# Substitutions in a minibinder against an archaeal nucleotidyl transferase domain

Target, a polymerase nucleotidyl transferase domain-containing protein from Archaea: MDKNELIIKLKEFKQQIIKKYGVKKIILFGSYSKDIASEDSDVDLIIVGDFKDKGNLHRAPIFYKEWHLVQNIDLPVDIICYTSEEFEKLKNQITIVKEAVEEGMEI

Starting design, an 87-residue minibinder: MKLDEVFEKLAELINLAYKEAKNSDDAPEYEAEFLEEAIKLLKKMSKEDRKKLKRKVYKYMKEKNNDIAYALGSNVFLGLRSVDREQ

The target site has a helical face, presenting Leu57, His58, Pro61, Tyr64, Lys65 and His68, and a region of strands and loops carrying acidic Asp42, Asp44 and Asp78. The starting binder meets both mainly through helices 3 and 4. All structures and outcomes here are computed rather than measured. Each variant is built from and compared with the template, the best design so far.

## 1. K62R/Y70G

K62R/Y70G is predicted to impair binding and is discarded. In the template, binder Lys62 on helix 3 forms a salt bridge with target Asp74, and Tyr70 on helix 4 lies against target Pro61, Tyr64 and Lys65. The variant cannot be placed reliably. Glycine removes the ring and may destabilize the helix, although the two substitutions are not separated.

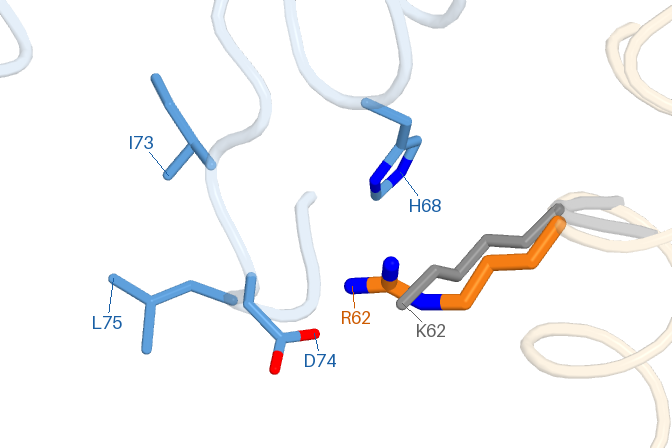
K62R overlaid on the template's pose, with the old side chain gray, the new one orange and target His68, Ile73, Asp74 and Leu75 blue. In every panel, a dashed line is a polar contact in that particular model; the text goes by what most predictions agree on, which may be fewer bonds.

## 2. Y58R/K64L/D67W/I68F

Y58R/K64L/D67W/I68F tightens the binder's predicted hold and becomes the template. On helix 3, Arg58 trades the tyrosine's contacts with target His68, Leu75 and Pro76 for salt bridges to target Asp42 and Asp78 and a hydrogen bond to the Val77 backbone. On helix 4, Trp67 covers target Pro61, Tyr64, Lys65 and His68, where aspartate reached only Pro61. Phe68 newly meets target Leu57, His58 and Pro61, while binder position 64 stays out of contact.

The pose shifts: binder Ile14 and Tyr18 disengage, while Lys54 and Arg55 reach target Asp78 and Asp40, respectively. Matching positive charge to the acids and nonpolar bulk to the helical face plausibly helps, but no single substitution can be credited.

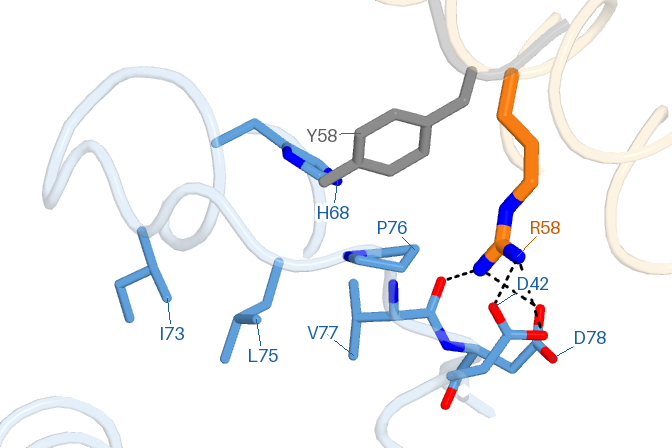
Y58R with target Asp42, His68, Pro76, Val77 and Asp78.

## 3. W67I/F68V

The predicted interface of W67I/F68V is far worse than that of the template, which is retained. The two aromatic rings span the target's helical face from Leu57 to His68, and without them no dependable pose emerges. Smaller, β-branched side chains probably cover less surface and suit helix 4 less well.

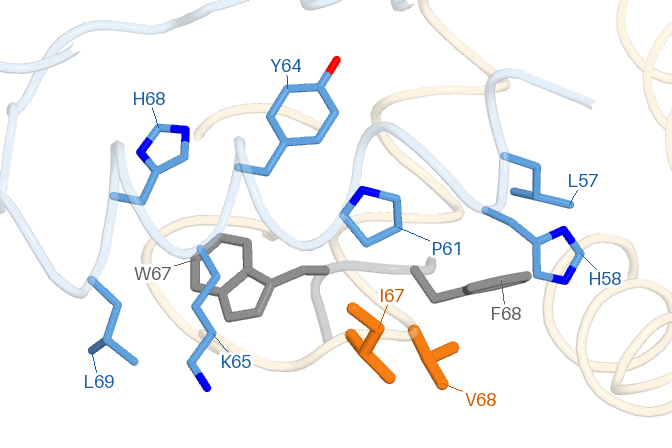
W67I/F68V overlaid on the template's pose, with target Leu57, His58, Pro61, Tyr64, Lys65 and His68.

## 4. S74N/L78R

S74N/L78R improves modelled binding, and both helix 4 substitutions are carried forward. Where serine only grazed the target, Asn74 rests on target Tyr64 and hydrogen-bonds to it and to the Val77 backbone. Binder Leu78 lay against target Asp78 and Ile80; arginine keeps the Ile80 contact, pairs with the aspartate and bonds to the target's Ile79 backbone. Both substitutions appear to give polar target groups suitable partners. Binder Arg81 also replaces Lys54 at target Asp78, and binder Arg55 loses contacts with target Asp40.

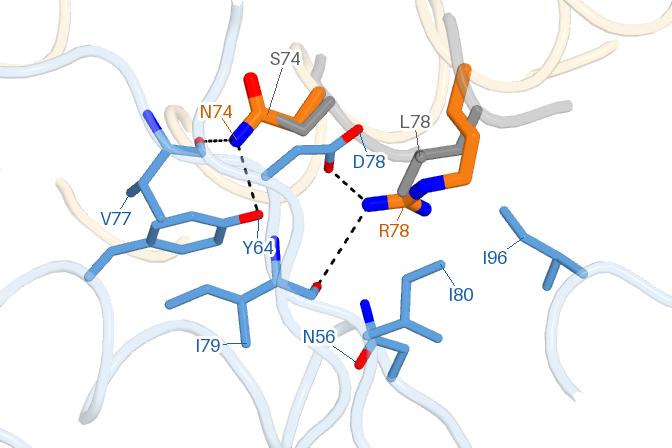
S74N/L78R with target Tyr64, Val77, Asp78, Ile79 and Ile80.

## 5. K2T/A11K

K2T/A11K leaves the computed hold tighter and is adopted. Neither binder position 2, in a loop, nor 11, on helix 1, touches the target consistently before or after. Binder Arg81 loses its salt bridge to target Asp78, so the contacts do not explain the gain.

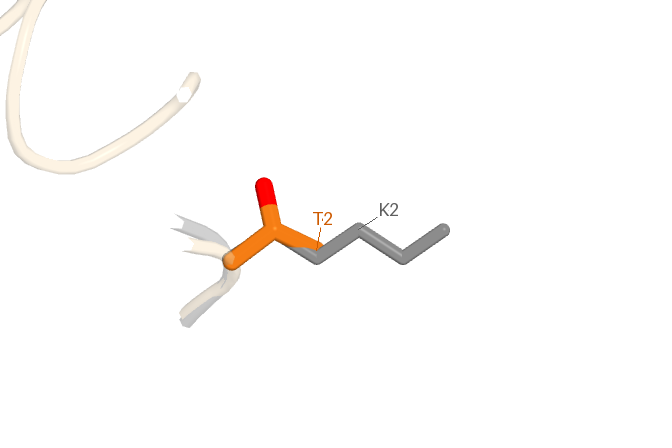
K2T, with no target residue near enough to draw.

## 6. K62S/F68L

K62S/F68L gives a far worse predicted interface and is rejected. In the template, binder Lys62 leans on target His68, and binder Phe68 on target Leu57, His58 and Pro61. Both side chains shrink and the pose becomes uncertain. This variant alone cannot show which loss matters.

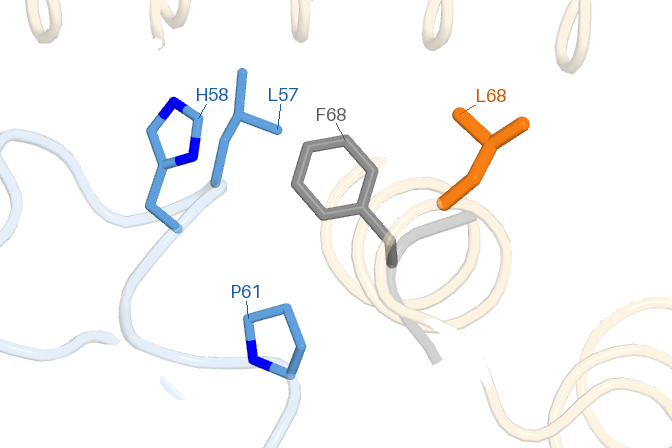
F68L with target Leu57, His58 and Pro61.

## 7. A27V/K62G

A27V/K62G is expected to weaken binding, so the template stands. On helix 2, Val27 packs against target Leu57 and His58, where alanine merely brushed His58. Gly62, however, gives up the lysine's contact with target His68. That loss, or added flexibility in helix 3, may outweigh the new packing.

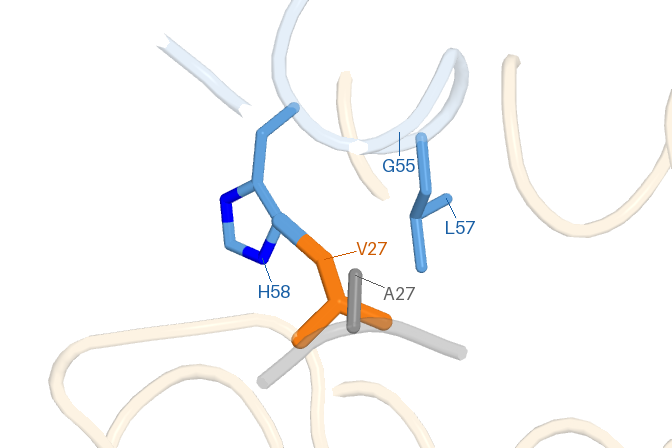
A27V with target Gly55, Leu57 and His58.

## 8. K62L/F68M

K62L/F68M leaves the predicted hold about as it was and is not adopted. Leu62 preserves the packing against target His68, suggesting that the lysine contributes through its hydrocarbon chain more than its charge. Met68 keeps the contacts with target Leu57 and His58, but both it and binder Ala71 lose target Pro61. Offsetting effects remain possible.

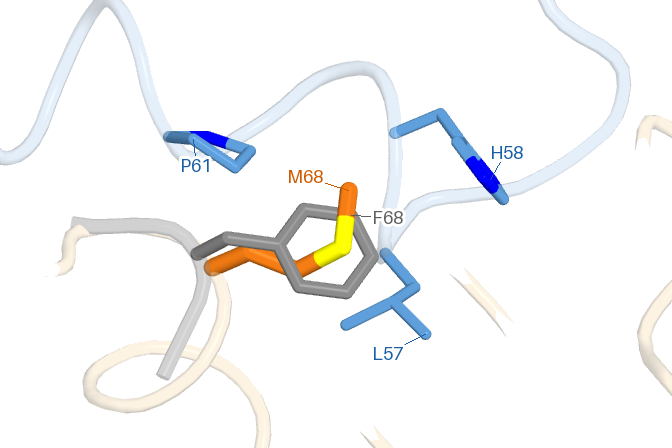
F68M with target Leu57, His58 and Pro61.

## 9. R58K/R78L

The computed interface of R58K/R78L is far worse, and both arginines stay. Lys58 retains the bonds to target Asp42 and Val77 and adds a salt bridge to target Asp78, as binder Lys54 and Arg55 rearrange among the acids. Leu78 still touches target Asp78 and Ile80 but forfeits the salt bridge and the Ile79 backbone bond. Binder position 78 is therefore the likelier cause, since leucine offers nothing to either polar group.

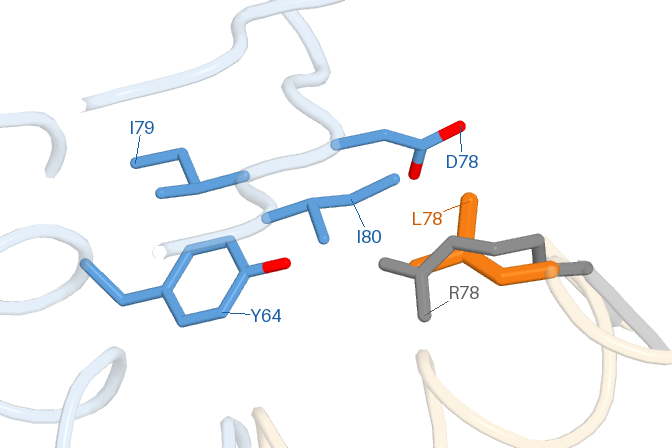
R78L with target Tyr64, Asp78, Ile79 and Ile80.

## 10. A71L/R81T

A71L/R81T greatly impairs predicted binding and is discarded. On the template's helix 4, Ala71 fits against target Pro61 and Tyr64, and Arg81 pairs with target Asp44. The variant has no trustworthy pose. Leucine may crowd a space suited to a methyl group, and threonine cannot form the salt bridge; either could be responsible.

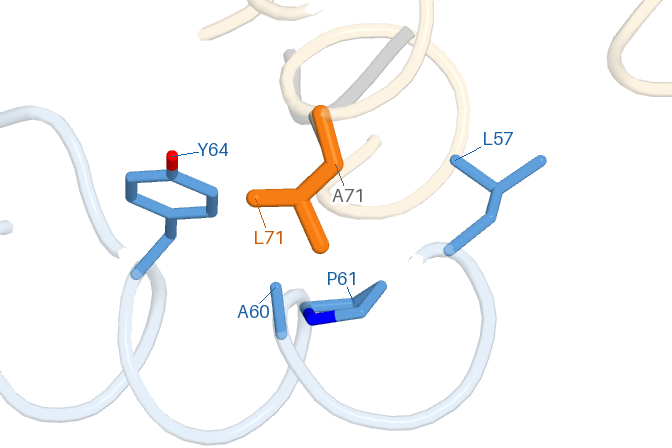
A71L overlaid on the template's pose, with target Leu57, Ala60, Pro61 and Tyr64.

## 11. F68L

F68L alone tightens the modelled hold and enters the template. Leucine keeps the contacts with target Leu57 and Pro61 but drops His58, so fit seems to matter more here than reach. Variant 6 differs from this one only by K62S, which implicates Ser62 in that earlier decline.

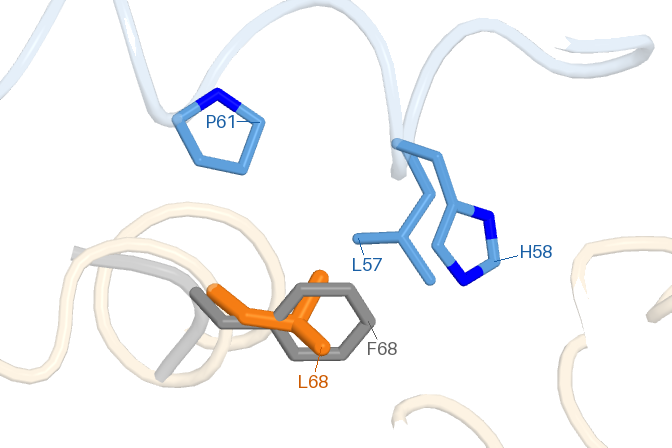
F68L beside target Leu57, His58 and Pro61.

## 12. S24N/L68F

S24N/L68F yields a poorer predicted interface and is not kept. Phe68 regains contact with target His58, while the backbone hydrogen bonds linking that histidine to binder Ser24, in a loop, and Ala21 disappear. The ring may compete with those bonds, though Asn24 could also disturb them.

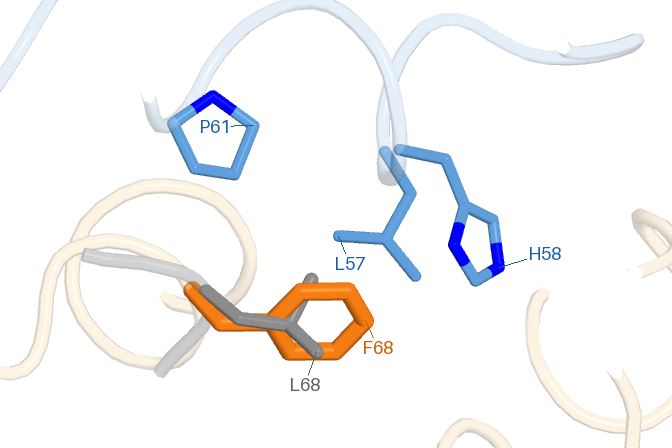
L68F with target Leu57, His58 and Pro61.

## 13. K51R/Y70L

K51R/Y70L is predicted to improve binding and becomes the template. On helix 3, Arg51 only skims target Asp40, where lysine formed a salt bridge. Leu70 stays against target Tyr64 but lacks the tyrosine's packing and hydrogen bond with target His68. Binder Trp67 extends to target Leu69, while binder Ala21 and Asn74 lose their bonds to target His58 and Val77, respectively. A smaller neighbor may let the tryptophan settle better, but the contacts, mostly lost, explain the gain poorly.

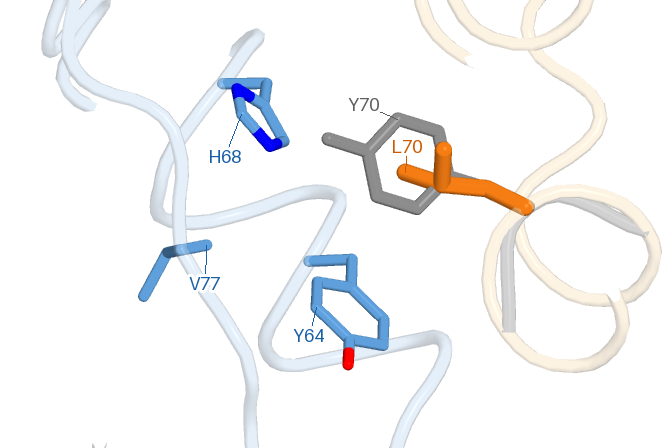
Y70L with target Tyr64, His68 and Val77.

## 14. L68F

L68F alone leaves the predicted hold far looser, so leucine remains. Phenylalanine adds target His58 to the Leu57 and Pro61 contacts, and binder Asn75 gains a hydrogen bond to target Asn56. These additions do not account for the decline, but the result agrees with variant 11 in favoring leucine.

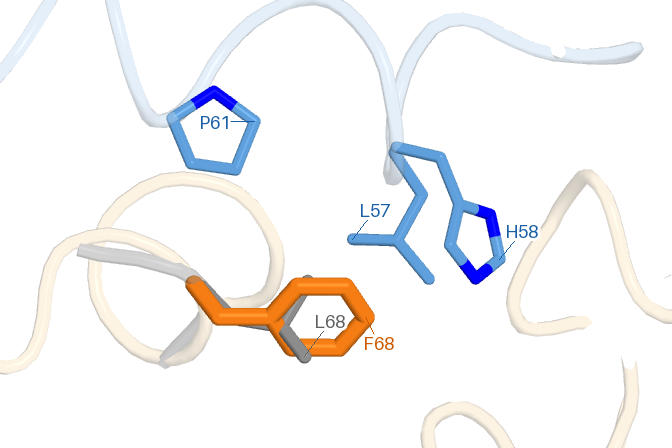
L68F beside target Leu57, His58 and Pro61.

## 15. A21F/K22A

The modelled interface of A21F/K22A is worse, and the template is unchanged. On helix 1, Phe21 turns the alanine's marginal contact into packing against target Leu57 and His58, with a backbone hydrogen bond to the latter. Binder position 22 stays away from the target. Binder Tyr30 loses target Leu57, suggesting that the new ring displaces existing packing.

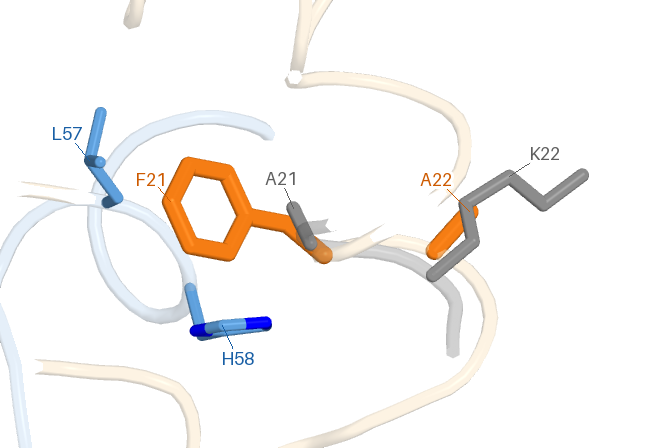
A21F/K22A with target Leu57 and His58.

## 16. K43L/L68F

K43L/L68F impairs computed binding and is rejected. Binder position 43, on helix 2, makes no lasting target contact with either side chain. Phe68 again adds target His58, and binder Tyr30 loses target Leu57. The direction matches L68F alone, making phenylalanine the probable cause.

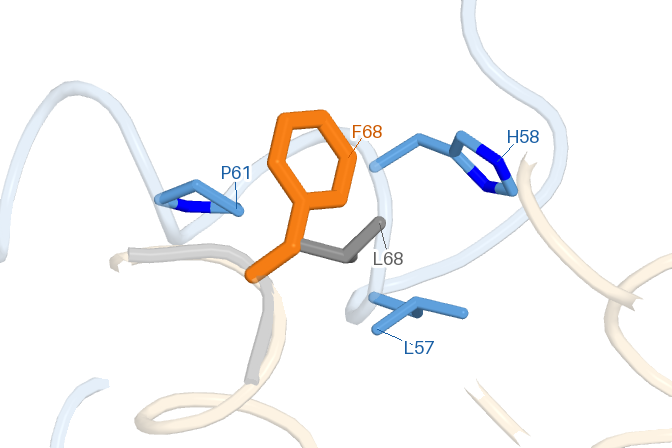
L68F near target Leu57, His58 and Pro61.

## 17. K54R/K62H/N75S/R85H

K54R/K62H/N75S/R85H leaves the expected hold much looser and is discarded. On helix 3, Arg54 keeps the salt bridge to target Asp42 and adds a bond to the Asp40 backbone, and His62 still meets target His68. On helix 4, Ser75 loses faint contacts with target Asn56 and Leu57, as His85 does with target Glu99. Binder Arg58 and Asn74 gain contacts with target Pro76 and Val77, respectively. These modest changes do not explain so large a decline.

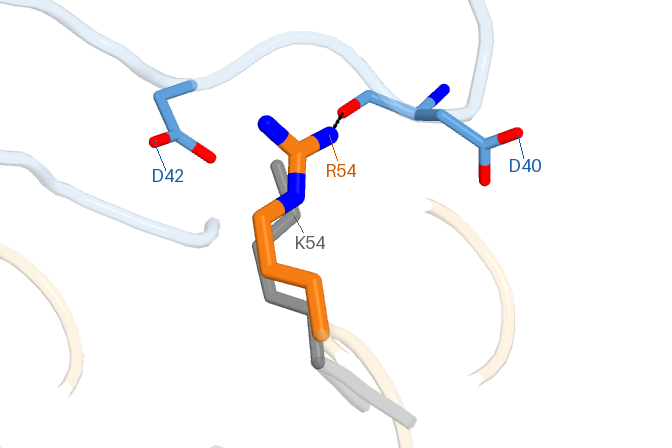
K54R with target Asp40 and Asp42.

## Final design and target preferences

The best design is variant 13, predicted to bind far better than the start. It carries K2T/A11K/K51R/Y58R/K64L/D67W/I68L/Y70L/S74N/L78R.

Final sequence: MTLDEVFEKLKELINLAYKEAKNSDDAPEYEAEFLEEAIKLLKKMSKEDRRKLKRKVRKYMKELNNWLALALGNNVFRGLRSVDREQ

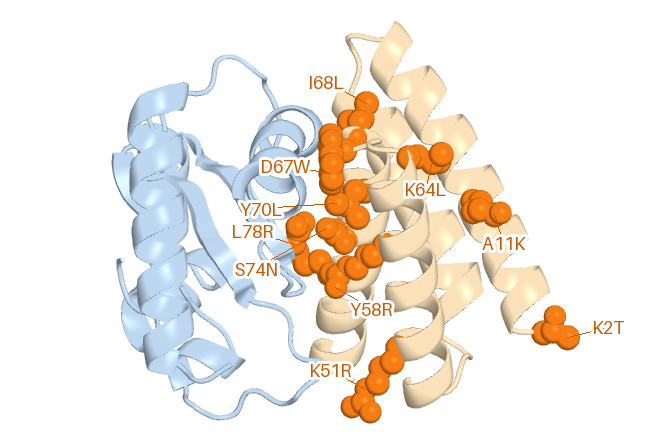
The final complex, with the target pale blue, the binder pale orange and side chains that differ from the start as orange spheres.

Against the target's helical face, the predictions favor closely fitted nonpolar side chains on binder helix 4. A large aromatic, Trp67, spans target Pro61 to Leu69, supported by binder leucines at 68, 70 and 72 and a small Ala71. Binder Asn74 supplies a hydrogen bond to target Tyr64. Binder position 62 appears to need an aliphatic chain, as in lysine or leucine, that reaches target His68.

Against the acidic region, they favor long, positively charged side chains. Binder Lys54, Arg55, Arg58 and Arg81 together engage target Asp40, Asp42, Asp44 and Asp78. Binder Arg78 combines a salt bridge, a backbone hydrogen bond and packing along the target's Asp78–Ile80 strand.

The predictions disfavor phenylalanine in place of leucine at binder position 68, despite its extra contact, and serine at 62. Less certainly, because these substitutions occur only in combination, they disfavor glycine at 62 or 70, smaller β-branched residues at 67 and 68, added bulk at 21 or 71, and removal of the arginines at 78 or 81.